# Designing a helical minibinder against a Lentisphaerota carrier domain

The binder covers a mostly helical surface on its target, a carrier domain-containing protein from Lentisphaerota. Methionine, isoleucine, leucine and phenylalanine side chains form a hydrophobic patch there, bordered by glutamates and other polar residues.

The target sequence, which may be one domain of the protein: MAAKNVPRIIKIIKDLSKNKTVGIDTKLLDSGVIDSLMTMKLIEMLEKEFSVSIPNEEFTHFNFNTIKAMSELVDRLNIKGSKKK

The starting design, a minibinder of 76 residues: MSEEEFVRRWLRRIDRAYRLFARKLRYELRREGAGEEEEEGGEEELRRAIERLREGLRMLARFFDDLLKAYRRLRQ

Predicted starting complex, target first:
């Protein structure tokens, strides 16, 4: 399940960043690949792609700084039953 | 979905987050009046909780600033 998230998140990041090269450990926020407005769009795209609702307390630098952290966040939200609104 | 709808949606989302934060902060401040729990790991745990809240506020503040800029552009 977690392995399926990474390619889908990579595609989202490439769409937002105009196809910049990224890996699962690329520091997206620290490097400026993703800025603040793009992060808000990213959150909505993740919610739509994975059918989850990301609570505001998950809006942390750690959760969105890498693709790996985002994949783990999506997995946690799906396990907690946040699949439907 | 229009840029205006996006900005409004996120301003509402940020407002709700700040209200929740304010309630948690007031709760924590009321607890401090006792004065007798200060030395047992409880102070360290409170310090870590405050640091996590500060991190979240920094991200939300950045969101708010960028949304205000976008909102002003829409109005001009």
């Amino acid at each position: 399940m977690a392995a399926k998230n990474v390619p889908r998140i990579i595609k989202i990041i490439k769409d937002l960043s105009k196809n910049k090269t990224v890996g699962i450990d690329t520091k997206l926020l620290d490097s400026g690949v993703i800025d603040s407005l793009m992060t808000m769009k990213l959150i909505e795209m993740l919610e739509k792609e994975f059918s989850v609702s990301i609570p505001n307390e998950e809006f942390t630098h750690f959760n969105f700084n890498t693709i790996k952290a985002m994949s783990e966040l999506v997995d946690r939200l799906n396990i907690k039953g946040s699949k439907k609104k | 979905m229009s840029e205006e709808e996006f900005v409004r949606r996120w301003l509402r989302r940020i407002d709700r987050a700040y209200r929740l934060f304010a309630r948690k902060l007031r709760y924590e401040l009321r607890r401090e009046g006792a004065g007798e729990e200060e030395e047992e790991g409880g102070e360290e745990e409170l310090r870590r909780a405050i640091e996590r809240l500060r991190e979240g506020l920094r991200m939300l503040a950045r969101f708010f600033d960028d949304l205000l800029k976008a909102y002003r552009r829409l109005r001009q």

All structures and effects on binding described here are computational predictions, not measurements.

The binder meets the target with two helices. On the first, F6 and W10 lie against target M40 and its neighbours, while R9 and R13 form salt bridges with target E44 and E47, respectively. On the second, F63 and L67 also reach target M40, D66 hydrogen-bonds to target S36, and M59 lies along target F59, T60 and H61.

Each variant is made from the best design so far, called the template, and compared with it. Replacements are always in the binder, and they are carried forward only when the variant outperforms the template.

## Variant 1: A17→L

Binder A17, on the first helix, rests against target N56. With leucine here, the variant underperforms in silico. L17 touches target F59 as well as N56, and binder K24 gains a salt bridge to target E57. Extra contacts need not mean a better fit: the larger side chain may crowd a spot where the proteins approach closely.

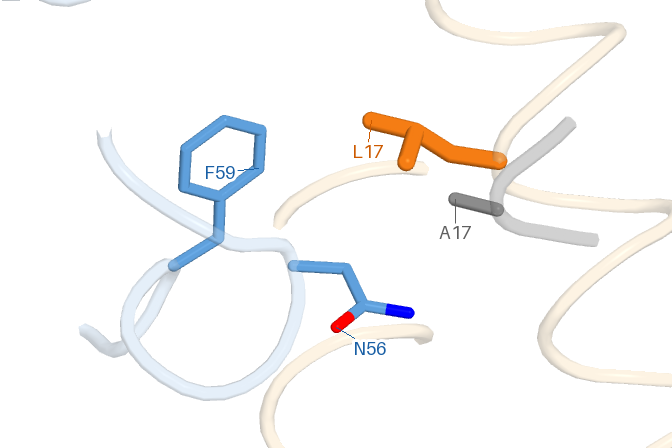
A17→L, with the old side chain in gray, the new one in orange, and target N56 and F59 in blue. These views use one predicted model apiece and draw its polar contacts as dashes; a bond that most other predictions lack is treated as absent in the text.

## Variant 2: F6→K, W10→Y, L60→P, F63→M

Binder F6, W10 and F63 gather around target M40, and binder L60 touches target F59. Replacing all four is predicted to destabilize the complex greatly. No reliable binding pose emerges. Lost aromatic surface and a proline within the second helix are both plausible causes, but their effects cannot be separated.

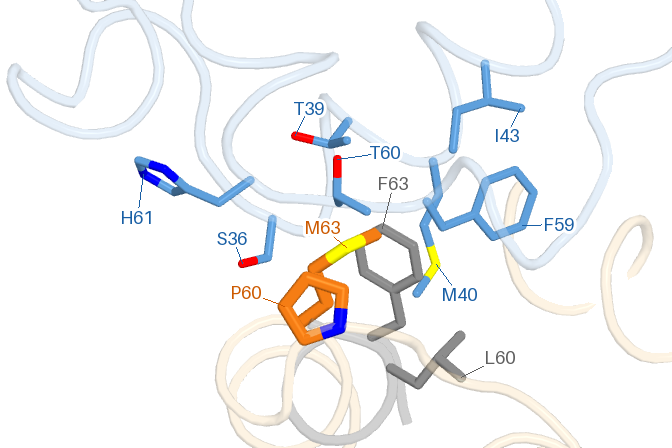
F63→M and L60→P, with target residues including M40, I43 and F59.

## Variant 3: F6→W

Early in the first helix, binder F6 lies against target L37, M40, K41 and E44. Tryptophan performs about as well in silico, so the template is unchanged. W6 keeps those contacts and adds a hydrogen bond to target E44. Such a bond may gain little when it has to compete with water.

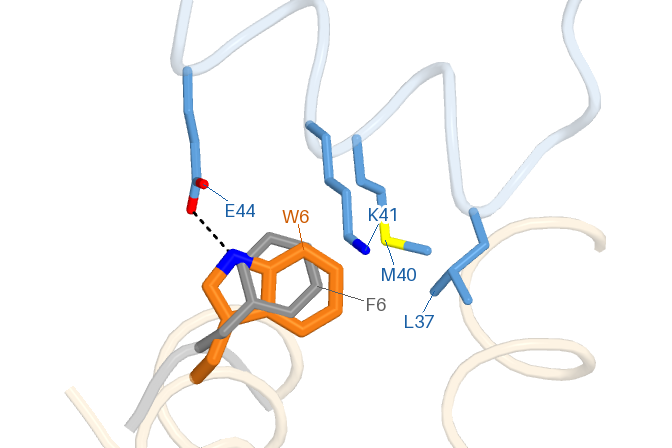
F6→W, with target L37, M40, K41 and E44.

## Variant 4: F6→M, R13→S, L60→I, F63→H

Binder F6, L60 and F63 touch the hydrophobic patch, while R13 pairs with target E47 and hydrogen-bonds to the backbone of target I54. This variant underperforms by a wide margin in silico, and its placement is uncertain. Serine cannot keep the salt bridge, and histidine is rather polar for the patch; either could contribute.

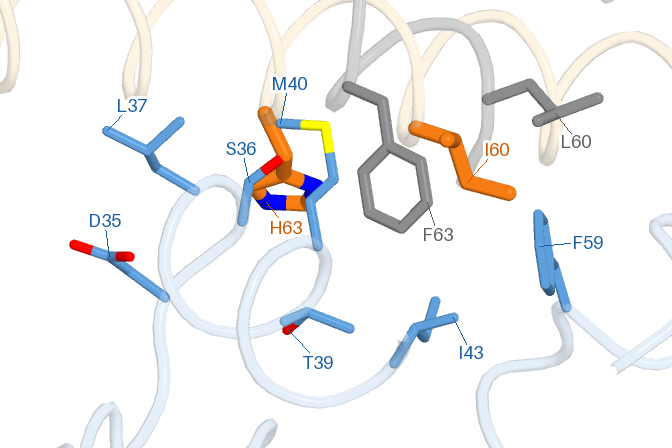
F63→H and L60→I, with target residues including S36, M40 and F59.

## Variant 5: R9→L

Binder R9, on the first helix, forms a salt bridge with target E44. Leucine alone is predicted to destabilize the complex severely, leaving no well-defined pose. A short, uncharged side chain cannot pair with a carboxylate, so the result suggests that positive charge matters here.

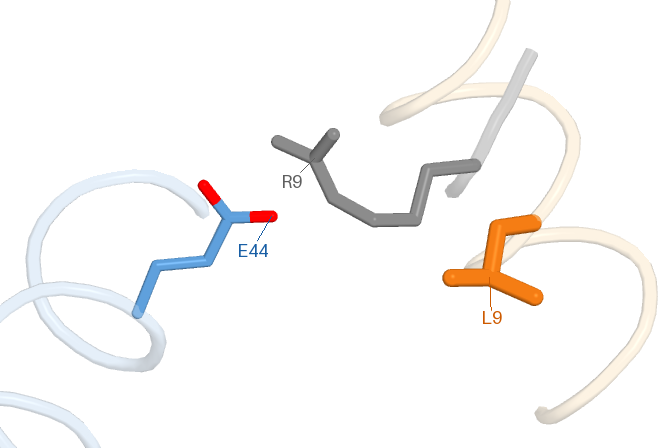
R9→L, with target E44.

## Variant 6: F63→W

From the second helix, binder F63 contacts target S36, T39, M40 and I43, and its backbone hydrogen-bonds to that serine. Tryptophan is predicted to stabilize the complex greatly, and this variant becomes the template.

W63 loses the backbone hydrogen bond but keeps the packing and extends it to target F59. Binder L20 and F21 also settle against target E57. The larger indole ring probably spans the hydrophobic patch more completely than a phenyl ring can.

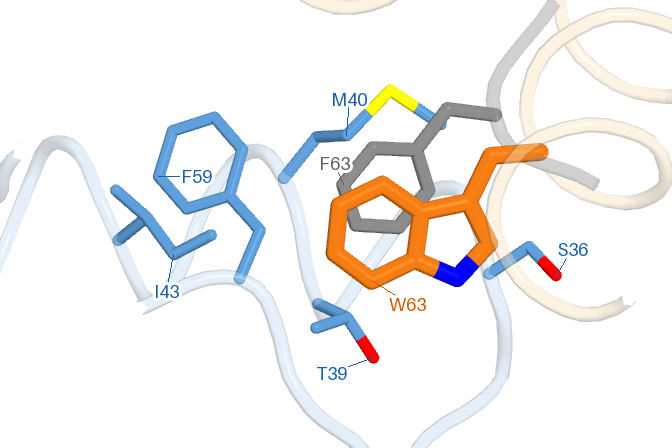
F63→W, with target S36, T39, M40, I43 and F59.

## Variant 7: R13→D, R16→E, L20→F, F21→M

Along the first helix, binder R13 pairs with target E47, R16 grazes target N56, and L20 and F21 meet target E57. In silico, the variant heavily underperforms the template and finds no dependable pose. The new carboxylates may be repelled by the target's acidic border, though the hydrophobic replacements could also matter.

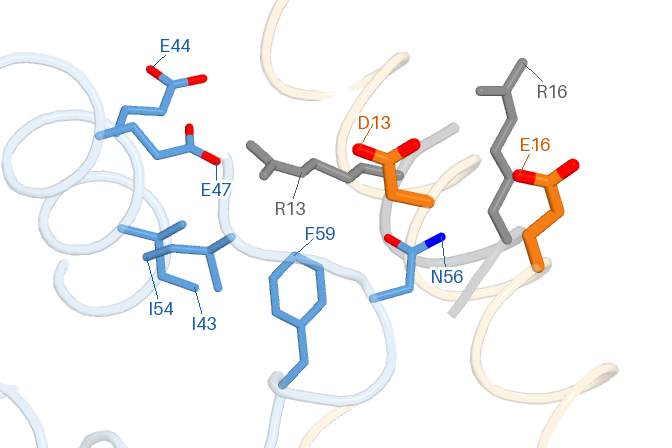
R13→D and R16→E, with target residues including E44, E47 and N56.

## Variant 8: F6→Y, R13→D, M59→L, A70→L

In the template, binder F6 touches target M40, K41 and E44, and R13 pairs with target E47. Binder M59 lies on target T60 and H61, while A70 just reaches target L37. A large destabilization of the complex is predicted, with no trustworthy pose. Charge reversal opposite target E47 is again a suspect, but it is not tested alone.

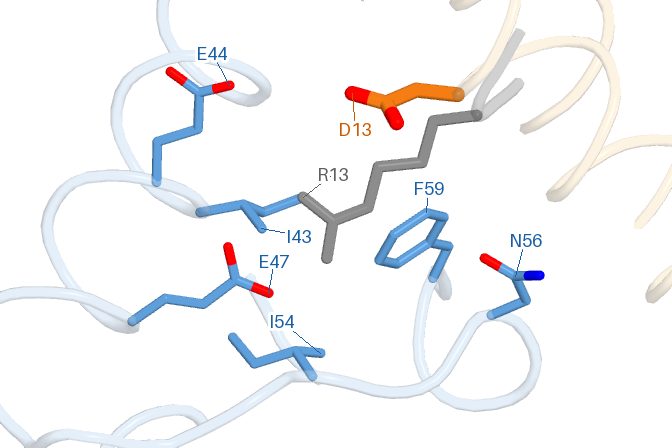
R13→D, with target residues including E47, I54 and F59.

## Variant 9: A17→V

Binder A17 now sits against both N56 and F59 of the target. Valine is predicted to destabilize the complex strongly. V17 keeps both partners, and binder D66 gains contact with target L37, so the contacts do not explain the loss. Valine is bulkier than alanine and less suited to a helix, and either property may count.

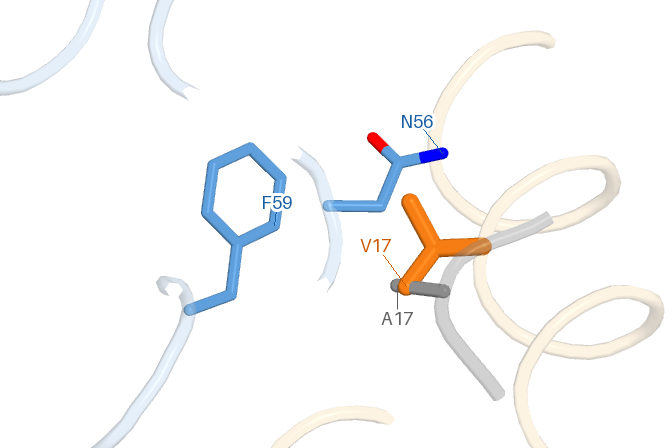
A17→V, with target N56 and F59.

## Variant 10: R9→K

Lysine replaces binder R9, the salt-bridge partner of target E44. Predicted stability is essentially unchanged, and the template keeps arginine. K9 forms the same salt bridge. Taken with the leucine result, this suggests that the charge matters more than which side chain supplies it.

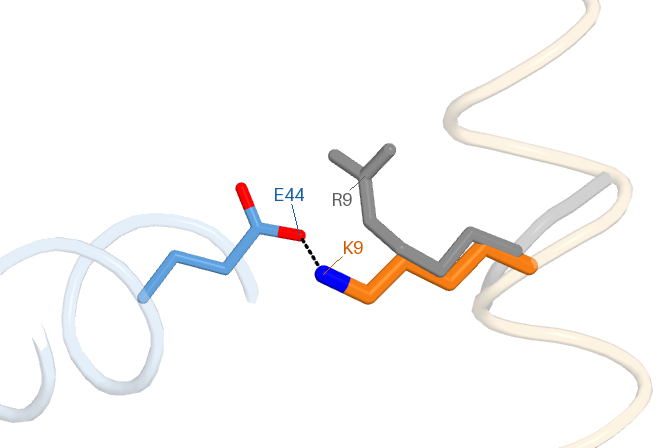
R9→K, with target E44.

## Variant 11: R16→H

Binder R16, on the first helix, only brushes target N56. The histidine variant underperforms in silico. H16 makes the same marginal contact, so the interface offers no clear explanation. Arginine may help through its preference for helices or a longer-range attraction to the target's glutamates.

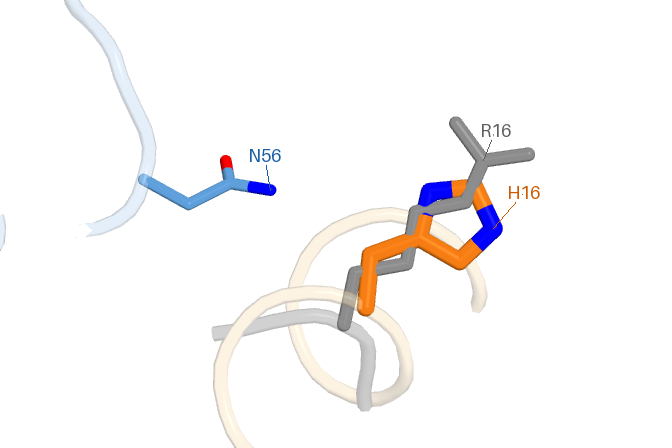
R16→H, with target N56.

## Variant 12: F6→L, R9→Y, R16→N, M59→L

Binder F6 and R9 both meet target E44, R16 lies near target N56, and M59 touches target T60 and H61. Together the replacements are predicted to destabilize the complex sharply, and the binder cannot be placed reliably. Losing the charge at binder position 9 may be enough, as with leucine, but the other changes could add to it.

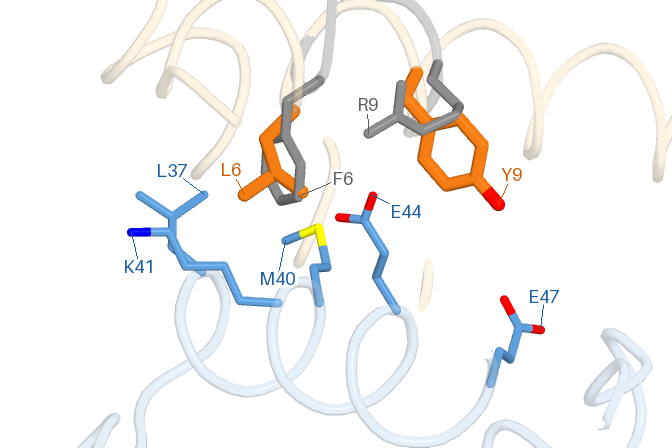
F6→L and R9→Y, with target residues including M40, K41 and E44.

## Variant 13: F6→E, F21→W, M59→E, R62→F

On the first helix, binder F6 contacts target M40, K41 and E44, and F21 contacts target E57. On the second, M59 meets target T60 and H61, and R62 skims target S36. The variant greatly underperforms in silico, with its pose unresolved. Plausibly, the glutamates sacrifice hydrophobic packing while making the binder less positive beside an acidic surface.

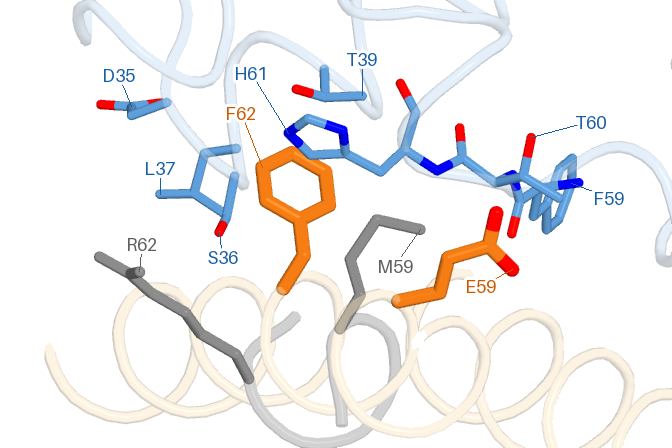
M59→E and R62→F, with target residues including S36, T60 and H61.

## Variant 14: L60→I

Binder L60, on the second helix, has no consistent target contact in this template. Its isomer isoleucine is predicted to destabilize the complex. I60 makes only a glancing contact with target F59, which explains little. Branching close to the backbone may disturb the helix or the binder's own packing.

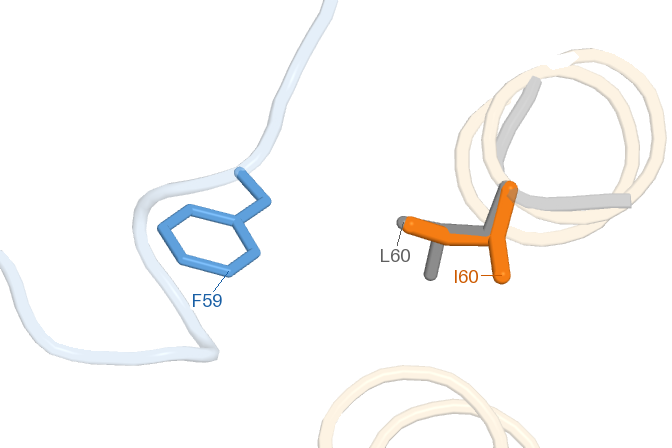
L60→I, with target F59.

## Variant 15: A17→N

Asparagine takes the place of binder A17 against target N56 and F59. In silico, it underperforms by a large margin. As with valine, both contacts persist and binder D66 picks up target L37. Since larger side chains fare worse here whether polar or hydrophobic, limited room is the simplest inference.

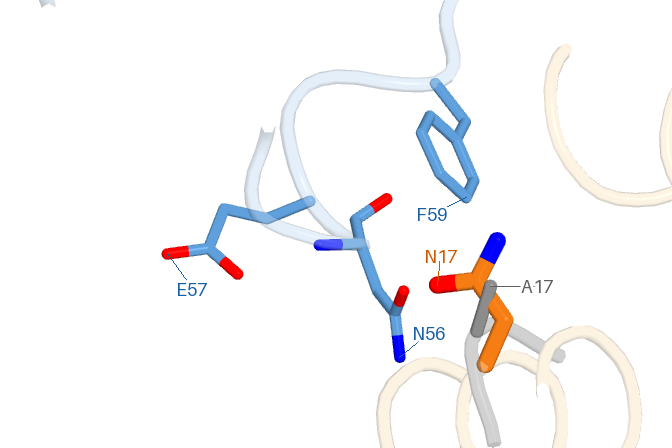
A17→N, with target N56, E57 and F59.

## Variant 16: F6→W, E44→P, E55→R, L68→E

Binder F6 touches target M40, K41 and E44, and binder E55 lightly contacts target H61. The binder's own E44 and L68, on the second helix, have no lasting target contact. This combination outperforms the template in silico, and all four replacements are carried forward.

W6 adds contact with target L37 and a hydrogen bond to target E44. R55 lies against target H61, and binder F21 gains target T60. Fuller packing at these sites may help, but no single replacement can take the credit, especially as F6→W alone makes little difference in the starting design.

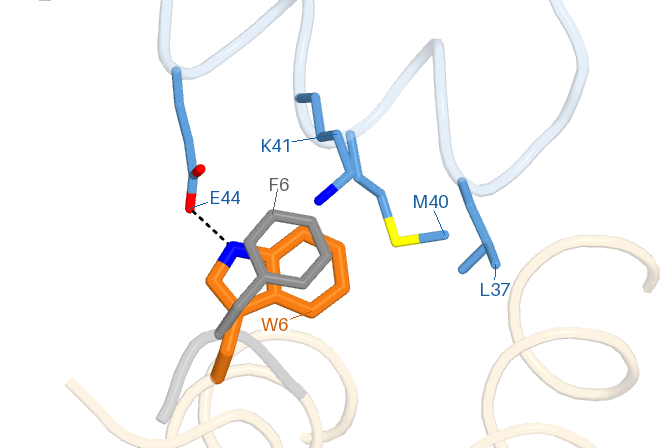
F6→W, with target L37, M40, K41 and E44.

## Variant 17: W6→Y, L20→H, R55→Y, R62→L

Binder W6 covers target L37, M40, K41 and E44, and L20 meets target E57. Binder R55 rests on target H61, while R62 grazes target S36. The four replacements are predicted to destabilize the complex greatly. Without a credible pose the cause stays open, though a smaller ring at binder position 6 and the loss of positive charge are candidates.

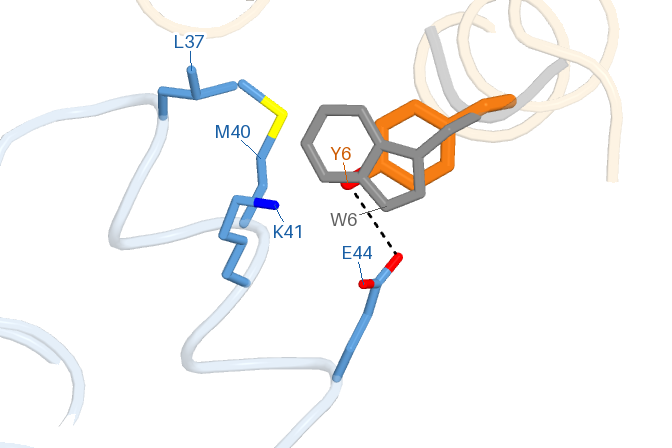
W6→Y, with target L37, M40, K41 and E44.

## Variant 18: G56→S

Binder G56, on the second helix, scarcely reaches target H61. Serine is predicted to stabilize the complex and joins the template. S56 touches target T60 and hydrogen-bonds to the backbone of target H61. Its small hydroxyl-bearing side chain probably bridges a gap that glycine leaves open, and replacing flexible glycine may also steady the helix.

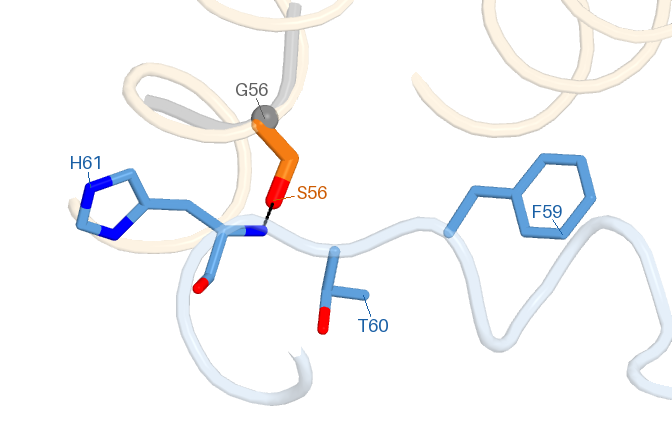
G56→S, with target F59, T60 and H61.

## Variant 19: W10→K, R52→I, S56→Q, W63→Y

Binder W10 and W63 both cover target M40, I43 and F59. Binder S56 bonds to the backbone of target H61, and R52 has no regular target partner. The variant severely underperforms in silico and adopts no clear pose. Removing both tryptophans probably uncovers the hydrophobic patch, although neither change is isolated here.

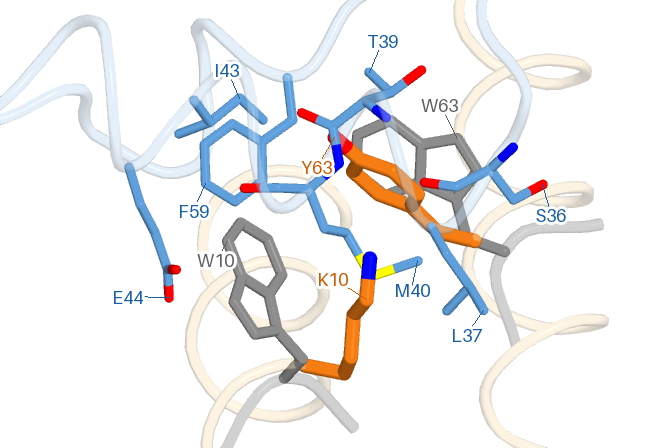
W63→Y and W10→K, with target residues including M40, I43, E44 and F59.

## The resulting design

The best design overall is variant 18, which carries F6→W, E44→P, E55→R, G56→S, F63→W and L68→E. It far outperforms the starting design in silico, and its interface is modelled with confidence. In that model, binder R55 also forms a salt bridge with target D30.

Its sequence: MSEEEWVRRWLRRIDRAYRLFARKLRYELRREGAGEEEEEGGEPELRRAIERLRRSLRMLARWFDDLEKAYRRLRQ

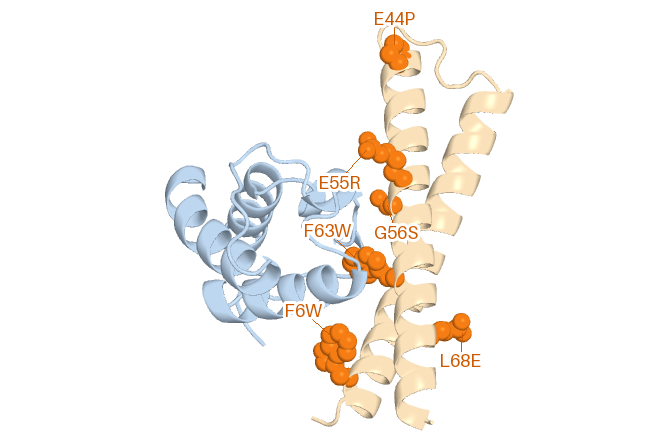
The whole final complex, with the target in pale blue, the binder in pale orange, and side chains that differ from the start as orange spheres.

## What this target wants from a binder

The predictions favor large aromatic side chains over target M40, I43 and F59. Tryptophan at binder position 63 has the clearest support. Binder W10 shares that patch and hydrogen-bonds to target E44, though it is never replaced alone. At binder position 6, phenylalanine and tryptophan both serve.

Along the acidic border, the predictions favor positive charge. Binder position 9 accepts arginine or lysine opposite target E44, and arginine is preferred to histidine at position 16. Binder R13 and R55 pair with target E47 and D30, respectively, although their individual contributions are untested.

Near the target stretch from N56 to H61, small residues are favored at two binder positions: alanine at 17, and serine at 56, where it reaches the target backbone. Binder L20, F21 and M59 supply the surrounding packing, while D66 and L67 cover target S36 and L37.

The predictions argue against enlarging binder A17, removing the charge at position 9, or exchanging L60 for isoleucine. Less directly, the combined replacements warn against adding acidic residues opposite the target's glutamates or shrinking the central aromatic side chains.